The target is UPF0122 protein GX754_09155 from Eubacteriales.

Target sequence: MKNVYEIGLLADFYGQLLTRRQYEIIDMYYNNDYSLGEIAEHLGISRQGVYDNLKRGKNLLIGFEKKMGLVEKHLKREYAVKKIMELISELDARDTNSNNREGYRKIVECLESLKED

Starting nanobody, numbered sequentially along the chain: EVQLVESGGGLVQPGGSLTLSCAASGFTVSDYPMAWYRQAPGKKRELVAGVFQYDRTRYMDSVKGRFTISRDNAKNSVYLQMNSLRAEDTAVYYCAAARLTVDEDEIDYWGQGTLVTVSS

In silico complex, binder last:
């Protein structure tokens, strides 16, 4: 019920676990906005063949995430960092004590290092 | 019983704005991906916007910067703010609740649709 999947994002995390053809079709469709017909034309296969590869690749990506949960963990951390940044910005804007500026700055630096990692 | 009830459609001039609303009952909108689809006469239904966990959003290219999808958990509702409307946006708009993805074949529940007409 809470398992929400963005297929393009799953492909960014798990794409190396797909066949080359499956990944190529997934990437064209979900990350580059190609239509089924455009993909079929580019690859010289039928529209049904493209659809079948999309379906198989999508199911594999969902299965990997159900077992590994790397995308969920990434999104949870990203959201937490975003919310903490917002709270710090609000506190900094309302705090008149200049001695606290260094503390706020150090916290932001730590959070920025988490985003880059 | 799950229900999705759209409202807010109507006739609007090019450049105008509308806000579509989708009131959900029978489930909690924050637990599922929610989407707006649209279908113009003689065309296939297409994904317009989706909202996912952690309020992540996605938009079709032609509406980016003009349309905004949002959720109000207190009202158990989803909205589509449509600005800078164009004639090509004329369609019946459908609210959709998804099980896993917002792909059309993964939609568990559809609303009845609300007509948006953009006419000069």
């Amino acid at each position: 019920m809470k398992n929400v999947y963005e297929i393009g994002l799953l492909a960014d995390f798990y794409g190396q676990l797909l066949t080359r053809r499956q990944y190529e079709i997934i990437d064209m469709y979900y990350n580059n906005d190609y239509s089924l017909g455009e993909i079929a034309e580019h690859l010289g296969i039928s529209r049904q063949g493209v659809y079948d590869n999309l379906k198989r690749g999508k199911n594999l990506l969902i299965g990997f995430e159900k077992k590994m949960g790397l995308v969920e963990k990434h999104l949870k951390r990203e959201y937490a960092v975003k919310k903490i940044m917002e709270l710090i910005s609000e506190l900094d804007a309302r705090d008149t004590n200049s001695n606290n500026r260094e503390g706020y700055r150090k916290i932001v630096e730590c959070l920025e290092s988490l985003k880059e990692d | 019983e799950v229900q999705l009830v759209e409202s807010g459609g109507g006739l609007v001039q090019p450049g105008g704005s509308l806000t579509l609303s989708c009131a959900a009952s029978g489930f909690t909108v924050s637990d599922y991906p929610m989407a707006w689809y649209r279908q113009a006469p003689g065309k296939k239904r297409e994904l317009v916007a989706g909202v996912f966990q952690y309020d992540r959003t996605r938009y079709m290219d032609s509406v980016k910067g003009r349309f905004t999808i949002s959720r109000d958990n207190a009202k158990n509702s989803v909205y589509l703010q449509m600005n800078s409307l164009r004639a090509e946006d004329t369609a019946v708009y459908y609210c959709a609740a998804a099980r896993l993805t917002v792909d059309e074949d993964e939609i568990d529940y559809w609303g009845q649709g609300t007509l948006v007409t953009v006419s000069s």

All structures and effects described here are computed predictions, and none has been measured in an experiment.

## Mutant 1: Arg56→Tyr

Arg56→Tyr in CDR2 likely favors complex formation by a wide margin. The arginine forms salt bridges with target Glu6 and Glu78 and rests against Leu75. Tyrosine gives up the bridges and lies against Glu6, Leu9 and Leu75, suggesting that this partly nonpolar patch suits its ring.

Elsewhere, binder Phe52 gains contact with target Tyr5, and binder Arg58 and Asp61 gain hydrogen bonds to target Asn31 and Asp33, respectively. Binder Gln53 and Tyr54 lose theirs to target Glu72. This mutant becomes the baseline, the design on which further substitutions are made and judged.

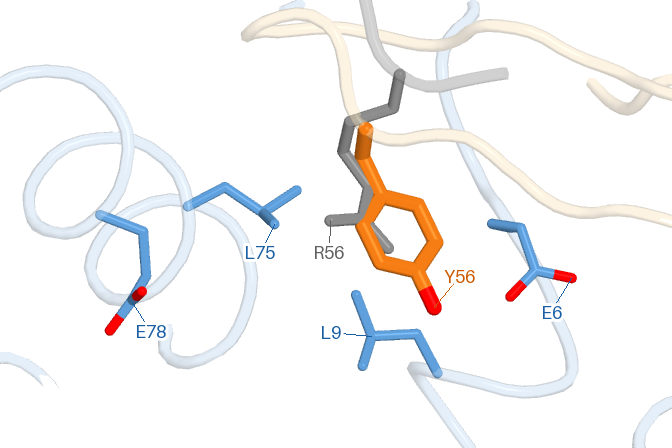
Arg56→Tyr, with the old side chain gray, the new one orange, and target Glu6, Leu9, Leu75 and Glu78 blue. Here and below, any dashes link polar atoms that lie close in one sampled model; the text goes by what most predictions agree on, which may be fewer bonds.

## Mutant 2: Tyr56→Val + Thr101→Phe

After Tyr56→Val + Thr101→Phe, the binder likely binds much more loosely. In the baseline, Tyr56 covers target Glu6, Leu9 and Leu75, while Thr101 in CDR3 meets target Ile7. The mutant cannot be placed reliably on the target. Valine may be too short or phenylalanine too bulky, but their effects cannot be separated.

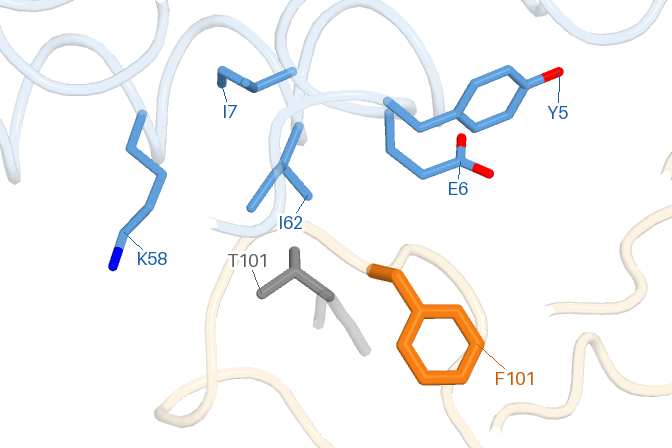
Thr101→Phe beside target Tyr5, Glu6, Ile7, Lys58 and Ile62.

## Mutant 3: Asp31→Glu + Tyr56→Trp

With Asp31→Glu + Tyr56→Trp, the binder is predicted to bind the target far less avidly. In CDR1, Asp31 leans on target Lys2, whereas the longer glutamate only grazes Val4. Tryptophan reaches the same three target residues as Tyr56, so the contacts alone do little to explain so large a drop.

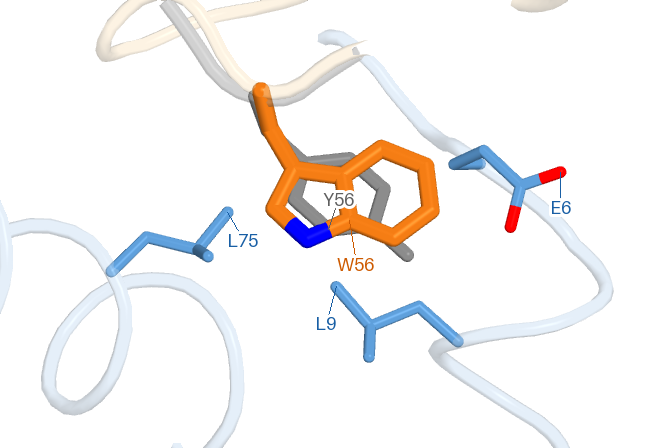
Tyr56→Trp with target Glu6, Leu9 and Leu75.

## Mutant 4: Tyr56→Trp

If Tyr56→Trp is made alone, binding to the target is likely to be much poorer. The tyrosine's fit against target Glu6, Leu9 and Leu75 gives way to an uncertain binding mode. Tryptophan is thus enough to cause a large predicted loss, perhaps because its double ring is the wrong shape for the patch. The baseline keeps Tyr56.

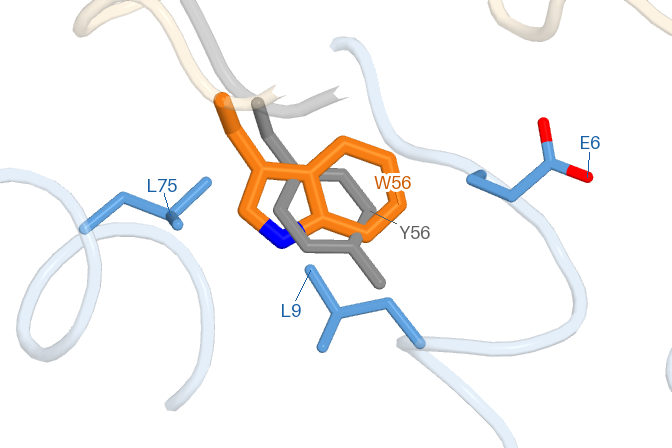
Tyr56→Trp as a single substitution, near target Glu6, Leu9 and Leu75.

## Mutant 5: Arg99→Lys

The expected effect of Arg99→Lys on affinity is detrimental. This CDR3 arginine only brushes target Asn3, and lysine finds no lasting partner. The charge is preserved and the lost contact is marginal, so the cause is unclear. Arg99 stays.

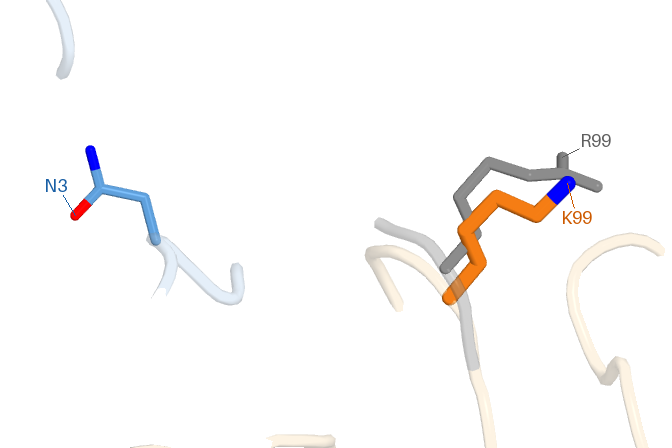
Arg99→Lys next to target Asn3.

## Mutant 6: Gln53→Asn + Glu106→Thr

Gln53→Asn + Glu106→Thr likely disfavors complex formation strongly. In CDR2, Gln53 rests on target Leu75, while asparagine makes only glancing contacts with Met1, Val4, Glu72 and Leu75. In CDR3, neutral threonine drops the salt bridge from Glu106 to target Lys58, a plausible part of the cost. Binder Asp61 also loses its backbone hydrogen bond to target Asp33, although Tyr54 regains its bond to target Glu72.

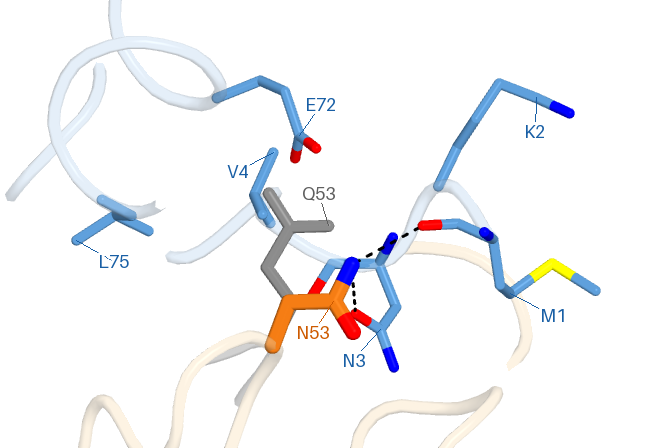
Gln53→Asn among target Met1, Val4, Glu72 and Leu75.

## Mutant 7: Gln53→Leu + Asp103→Thr

After Gln53→Leu + Asp103→Thr, the binder likely binds far more loosely, and no dependable model of the complex emerges. In the baseline, Gln53 contacts target Leu75. Asp103 in CDR3 sits against target Tyr30, hydrogen-bonds to it and forms a salt bridge with Lys58. Threonine cannot supply that charge, though either substitution could contribute to the loss.

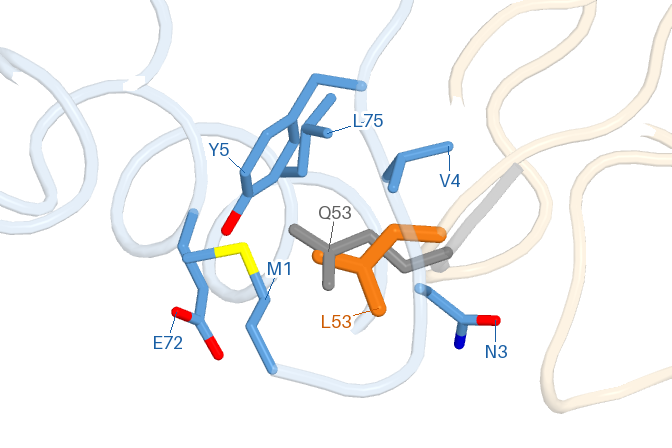
Gln53→Leu near target Met1, Val4, Glu72 and Leu75.

## Mutant 8: Arg58→Gly

With Arg58→Gly, the binder is expected to bind much less avidly. This CDR2 arginine lies along target Glu6, pairs with its charge and hydrogen-bonds to Asn31. Glycine removes the whole side chain and may also loosen the backbone. The mutant's position on the target is uncertain, and the baseline stands.

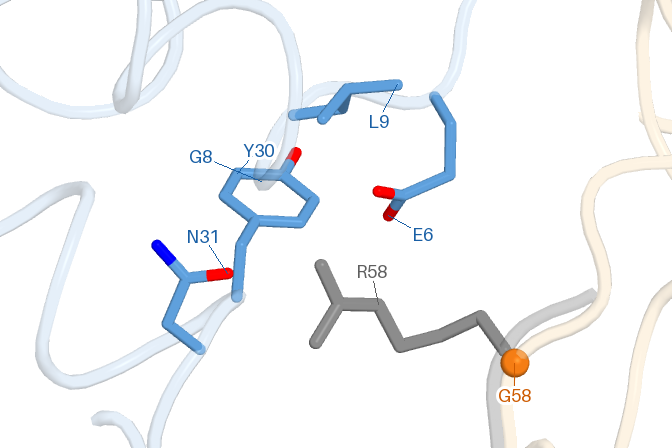
Arg58→Gly laid onto the baseline's pose, with target Glu6, Tyr30 and Asn31.

## Mutant 9: Pro33→Ala + Gln53→Leu

If Pro33→Ala + Gln53→Leu is made, binding is likely to be better. Alanine in CDR1 keeps the proline's contact with target Val4. Leucine trades the glutamine's packing against target Leu75 for light touches on Lys2, Val4 and Leu75. These contacts do not account for the gain, though removing proline might let CDR1 settle more comfortably. Both substitutions enter the baseline.

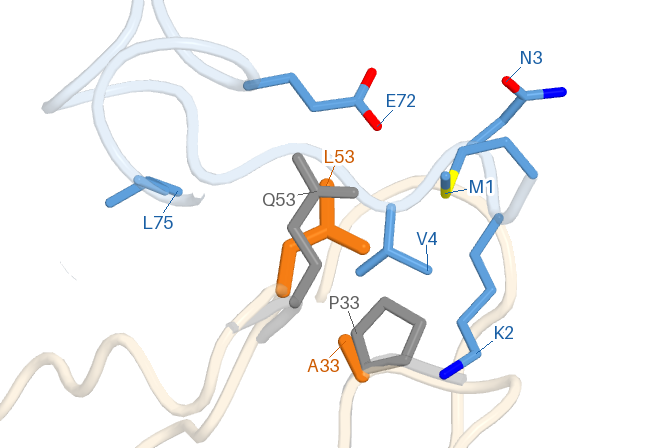
Pro33→Ala + Gln53→Leu with target Lys2, Val4, Glu72 and Leu75.

## Mutant 10: Arg58→His

Arg58→His is expected to have little or no effect on affinity. Histidine stays against target Glu6 but loses the salt bridge, along with hydrogen bonds to Asn31 and the Tyr30 backbone. Binder Leu53 picks up contact with target Glu72. The salt bridge therefore seems dispensable when a suitable side chain fills the space. The baseline retains Arg58.

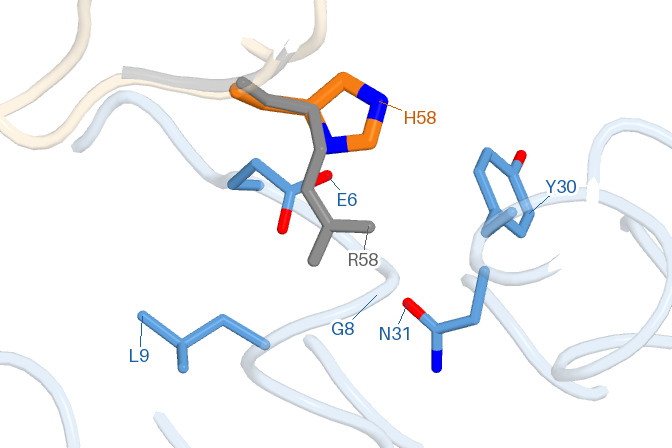
Arg58→His beside target Glu6, Tyr30 and Asn31.

## Mutant 11: Asp31→Tyr + Tyr56→Pro

Asp31→Tyr + Tyr56→Pro likely disfavors complex formation severely, leaving no trustworthy bound arrangement. The baseline uses Asp31 against target Lys2 and Tyr56 against target Glu6, Leu9 and Leu75. Proline removes the aromatic ring and restricts the backbone, which could disturb CDR2, but the added bulk at binder position 31 may matter too.

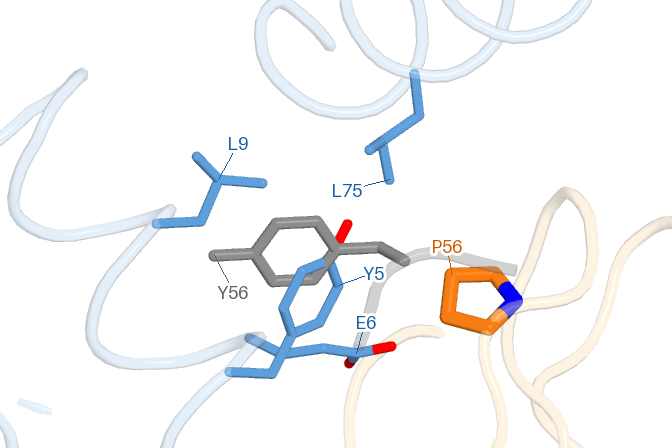
Tyr56→Pro with target Tyr5, Glu6, Leu9 and Leu75.

## Mutant 12: Tyr54→Thr + Tyr56→Val

After Tyr54→Thr + Tyr56→Val, the binder likely binds much more loosely. Tyr54 in CDR2 lies along a target helix at Leu75, Lys76 and Tyr79, and Tyr56 extends the coverage to target Glu6 and Leu9. Two short, branched side chains probably cannot span that surface, although the mutant's structure is too uncertain to show it.

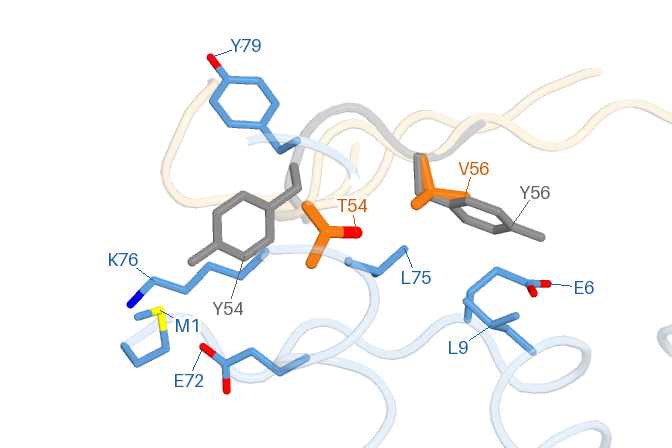
Tyr54→Thr + Tyr56→Val laid onto the baseline's pose, with target Glu6, Leu9, Leu75, Lys76 and Tyr79.

## Mutant 13: Arg58→Tyr

With Arg58→Tyr, the binder is predicted to bind less avidly. Tyrosine still meets target Glu6 and adds a hydrogen bond to target Asp33, while binder Leu53 gains contact with target Glu72. The arginine's salt bridge and its bonds to target Tyr30 and Asn31 disappear. Histidine loses these without evident cost, so tyrosine's size or shape may be the trouble. Arg58 remains.

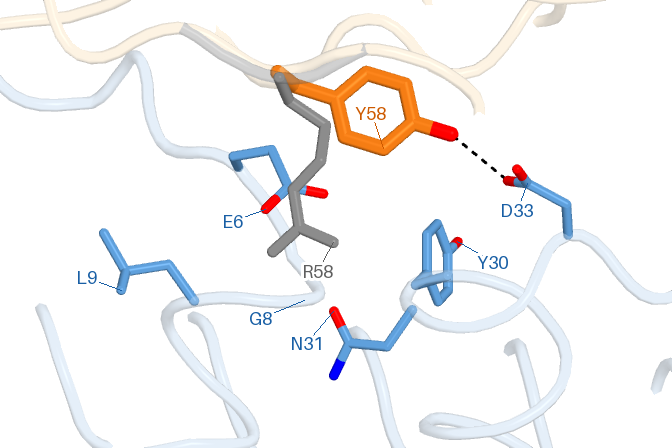
Arg58→Tyr near target Glu6, Tyr30, Asn31 and Asp33.

## Mutant 14: Leu53→Ser + Glu106→Asp

If Leu53→Ser + Glu106→Asp is made, binding is likely to be better. Serine, like leucine, only skims target Val4 and Leu75, and aspartate preserves the salt bridge to target Lys58. The new contacts arise elsewhere: binder Tyr54 presses against target Glu72 and hydrogen-bonds to it, and binder Thr101 reaches target Lys58. The shorter side chains may let neighbors seat more closely, though neither can be credited alone. Both join the baseline.

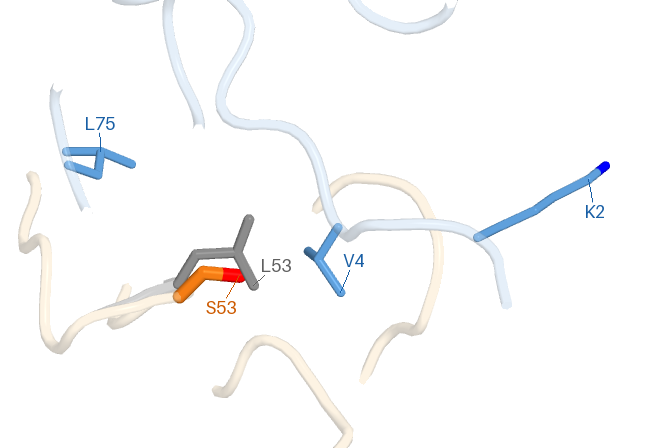
Leu53→Ser with target Lys2, Val4 and Leu75.

## Mutant 15: Tyr32→Ile + Arg58→Asn

The predicted effect of Tyr32→Ile + Arg58→Asn on affinity is detrimental. Either residue at CDR1 position 32 makes only faint contact with target Val4. Asparagine stays against target Glu6, but replaces the salt bridge with a hydrogen bond and no longer bonds to target Asn31. Its shorter reach may contribute, as may a change within CDR1. Neither substitution is kept.

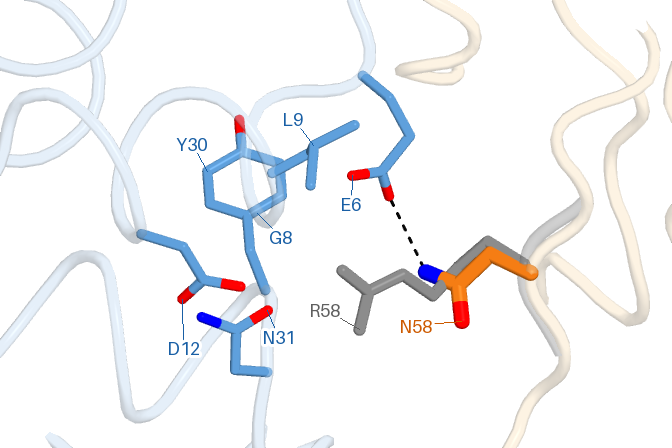
Arg58→Asn beside target Glu6, Tyr30 and Asn31.

## Mutant 16: Ala33→Pro + Leu100→Ser

Ala33→Pro + Leu100→Ser likely disfavors complex formation greatly. The restored proline contacts target Val4, as alanine does. Leu100 in CDR3 nestles against target Tyr5 and shares a backbone-to-backbone hydrogen bond with it, whereas serine loses both interactions and merely brushes Val4. Leucine's packing may hold the two backbones together, though proline could share in the loss.

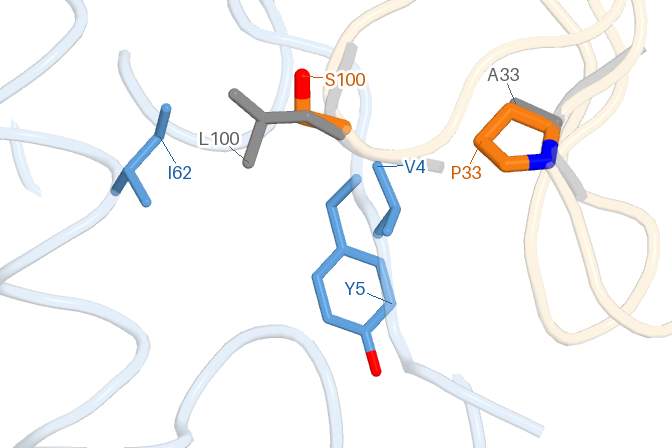
Ala33→Pro + Leu100→Ser with target Val4, Tyr5 and Ile62.

## Mutant 17: Asp55→Trp + Arg58→Leu

After Asp55→Trp + Arg58→Leu, the binder likely binds far more loosely, with no well-defined placement. Asp55 in CDR2 scarcely reaches target Tyr79, while Arg58 engages target Glu6 and Asn31. Leucine offers these polar partners no side-chain hydrogen bond, and tryptophan adds considerable bulk to the loop. Either could be responsible.

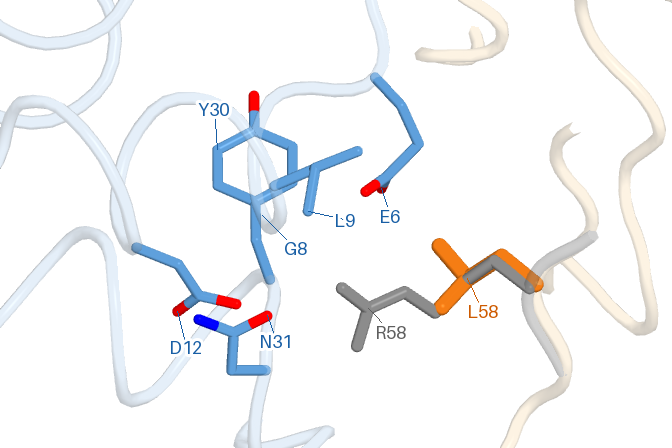
Arg58→Leu laid onto the baseline's pose, with target Glu6, Tyr30 and Asn31.

## Mutant 18: Ala33→Ile + Phe52→His

With Ala33→Ile + Phe52→His, the binder is expected to bind much less avidly. Isoleucine maintains the contact with target Val4. In CDR2, Phe52 lies against both target Tyr5 and Glu6, but histidine keeps only Glu6. The smaller, more polar ring may cover this stretch poorly, and isoleucine may crowd its surroundings.

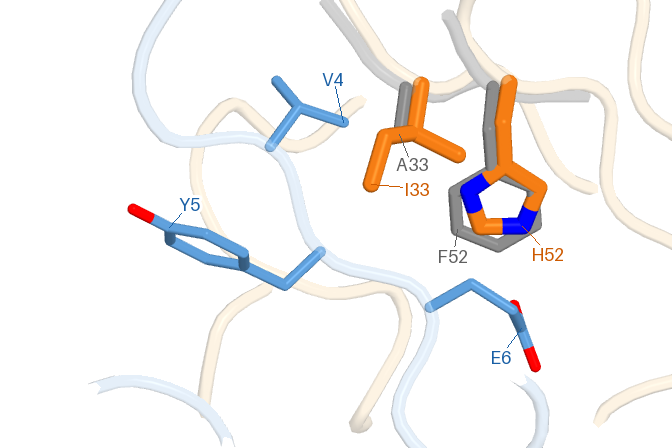
Ala33→Ile + Phe52→His near target Val4, Tyr5 and Glu6.

## Mutant 19: Phe52→Lys + Tyr56→Phe

If Phe52→Lys + Tyr56→Phe is made, binding is likely to be much poorer, and the complex cannot be modelled with confidence. Lysine puts a flexible, charged chain where a ring covers target Tyr5 and Glu6. Phenylalanine retains a ring for target Glu6, Leu9 and Leu75 but lacks the hydroxyl, whose importance this pair cannot establish. The baseline is unchanged.

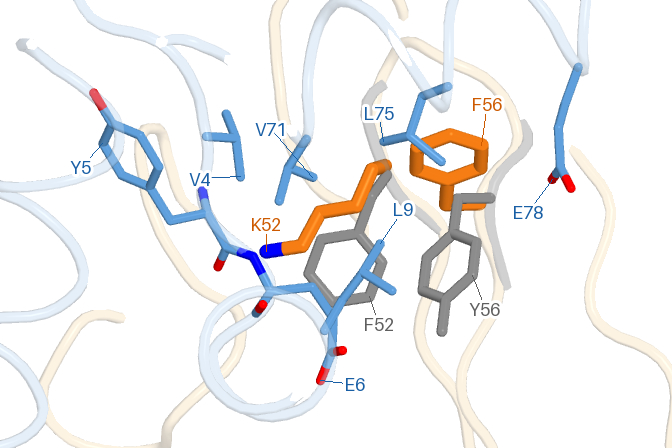
Phe52→Lys + Tyr56→Phe laid onto the baseline's pose, with target Tyr5, Glu6, Leu9 and Leu75.

## The final design

Mutant 14 is the best overall and is predicted to bind far better than the starting nanobody. Its net changes are Pro33→Ala + Gln53→Ser + Arg56→Tyr + Glu106→Asp, and its interface is modelled with confidence.

Final sequence: EVQLVESGGGLVQPGGSLTLSCAASGFTVSDYAMAWYRQAPGKKRELVAGVFSYDYTRYMDSVKGRFTISRDNAKNSVYLQMNSLRAEDTAVYYCAAARLTVDEDDIDYWGQGTLVTVSS

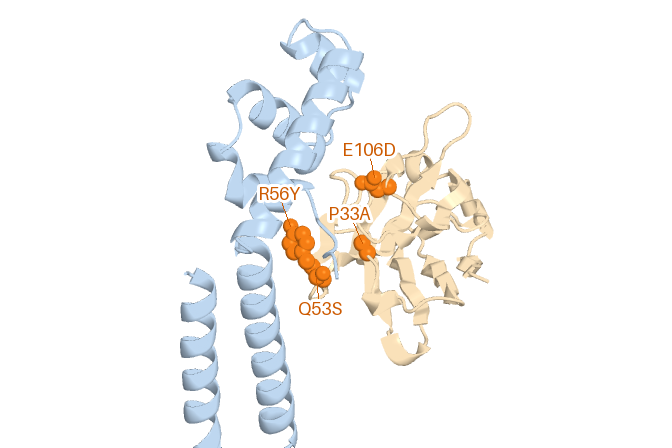
The final complex, with the target pale blue, the binder pale orange and side chains that differ from the start as orange spheres.

## What this target wants from a binder

The predictions favor an aromatic CDR2: Phe52 against target Tyr5 and Glu6, Tyr54 along the target helix bearing Glu72, Leu75, Lys76 and Tyr79, and Tyr56 over target Glu6, Leu9 and Leu75. The evidence is clearest for Tyr56, which is predicted to far outperform both arginine and tryptophan in single substitutions. At binder position 58, facing target Glu6, arginine and histidine serve about equally.

In CDR3, the favored design has Leu100 against target Tyr5, Thr101 against target Ile7, and two acidic residues, Asp103 and Asp106, paired with target Lys58. Small side chains at binder positions 33 and 53 accompany predicted gains. All of these preferences rest on paired substitutions and are less certain.

The predictions argue directly against tryptophan at binder position 56, glycine or tyrosine at 58, and lysine at 99. They also disfavor every combination tried that strips an aromatic ring from CDR2, replaces Leu100 or neutralizes either acidic partner of target Lys58.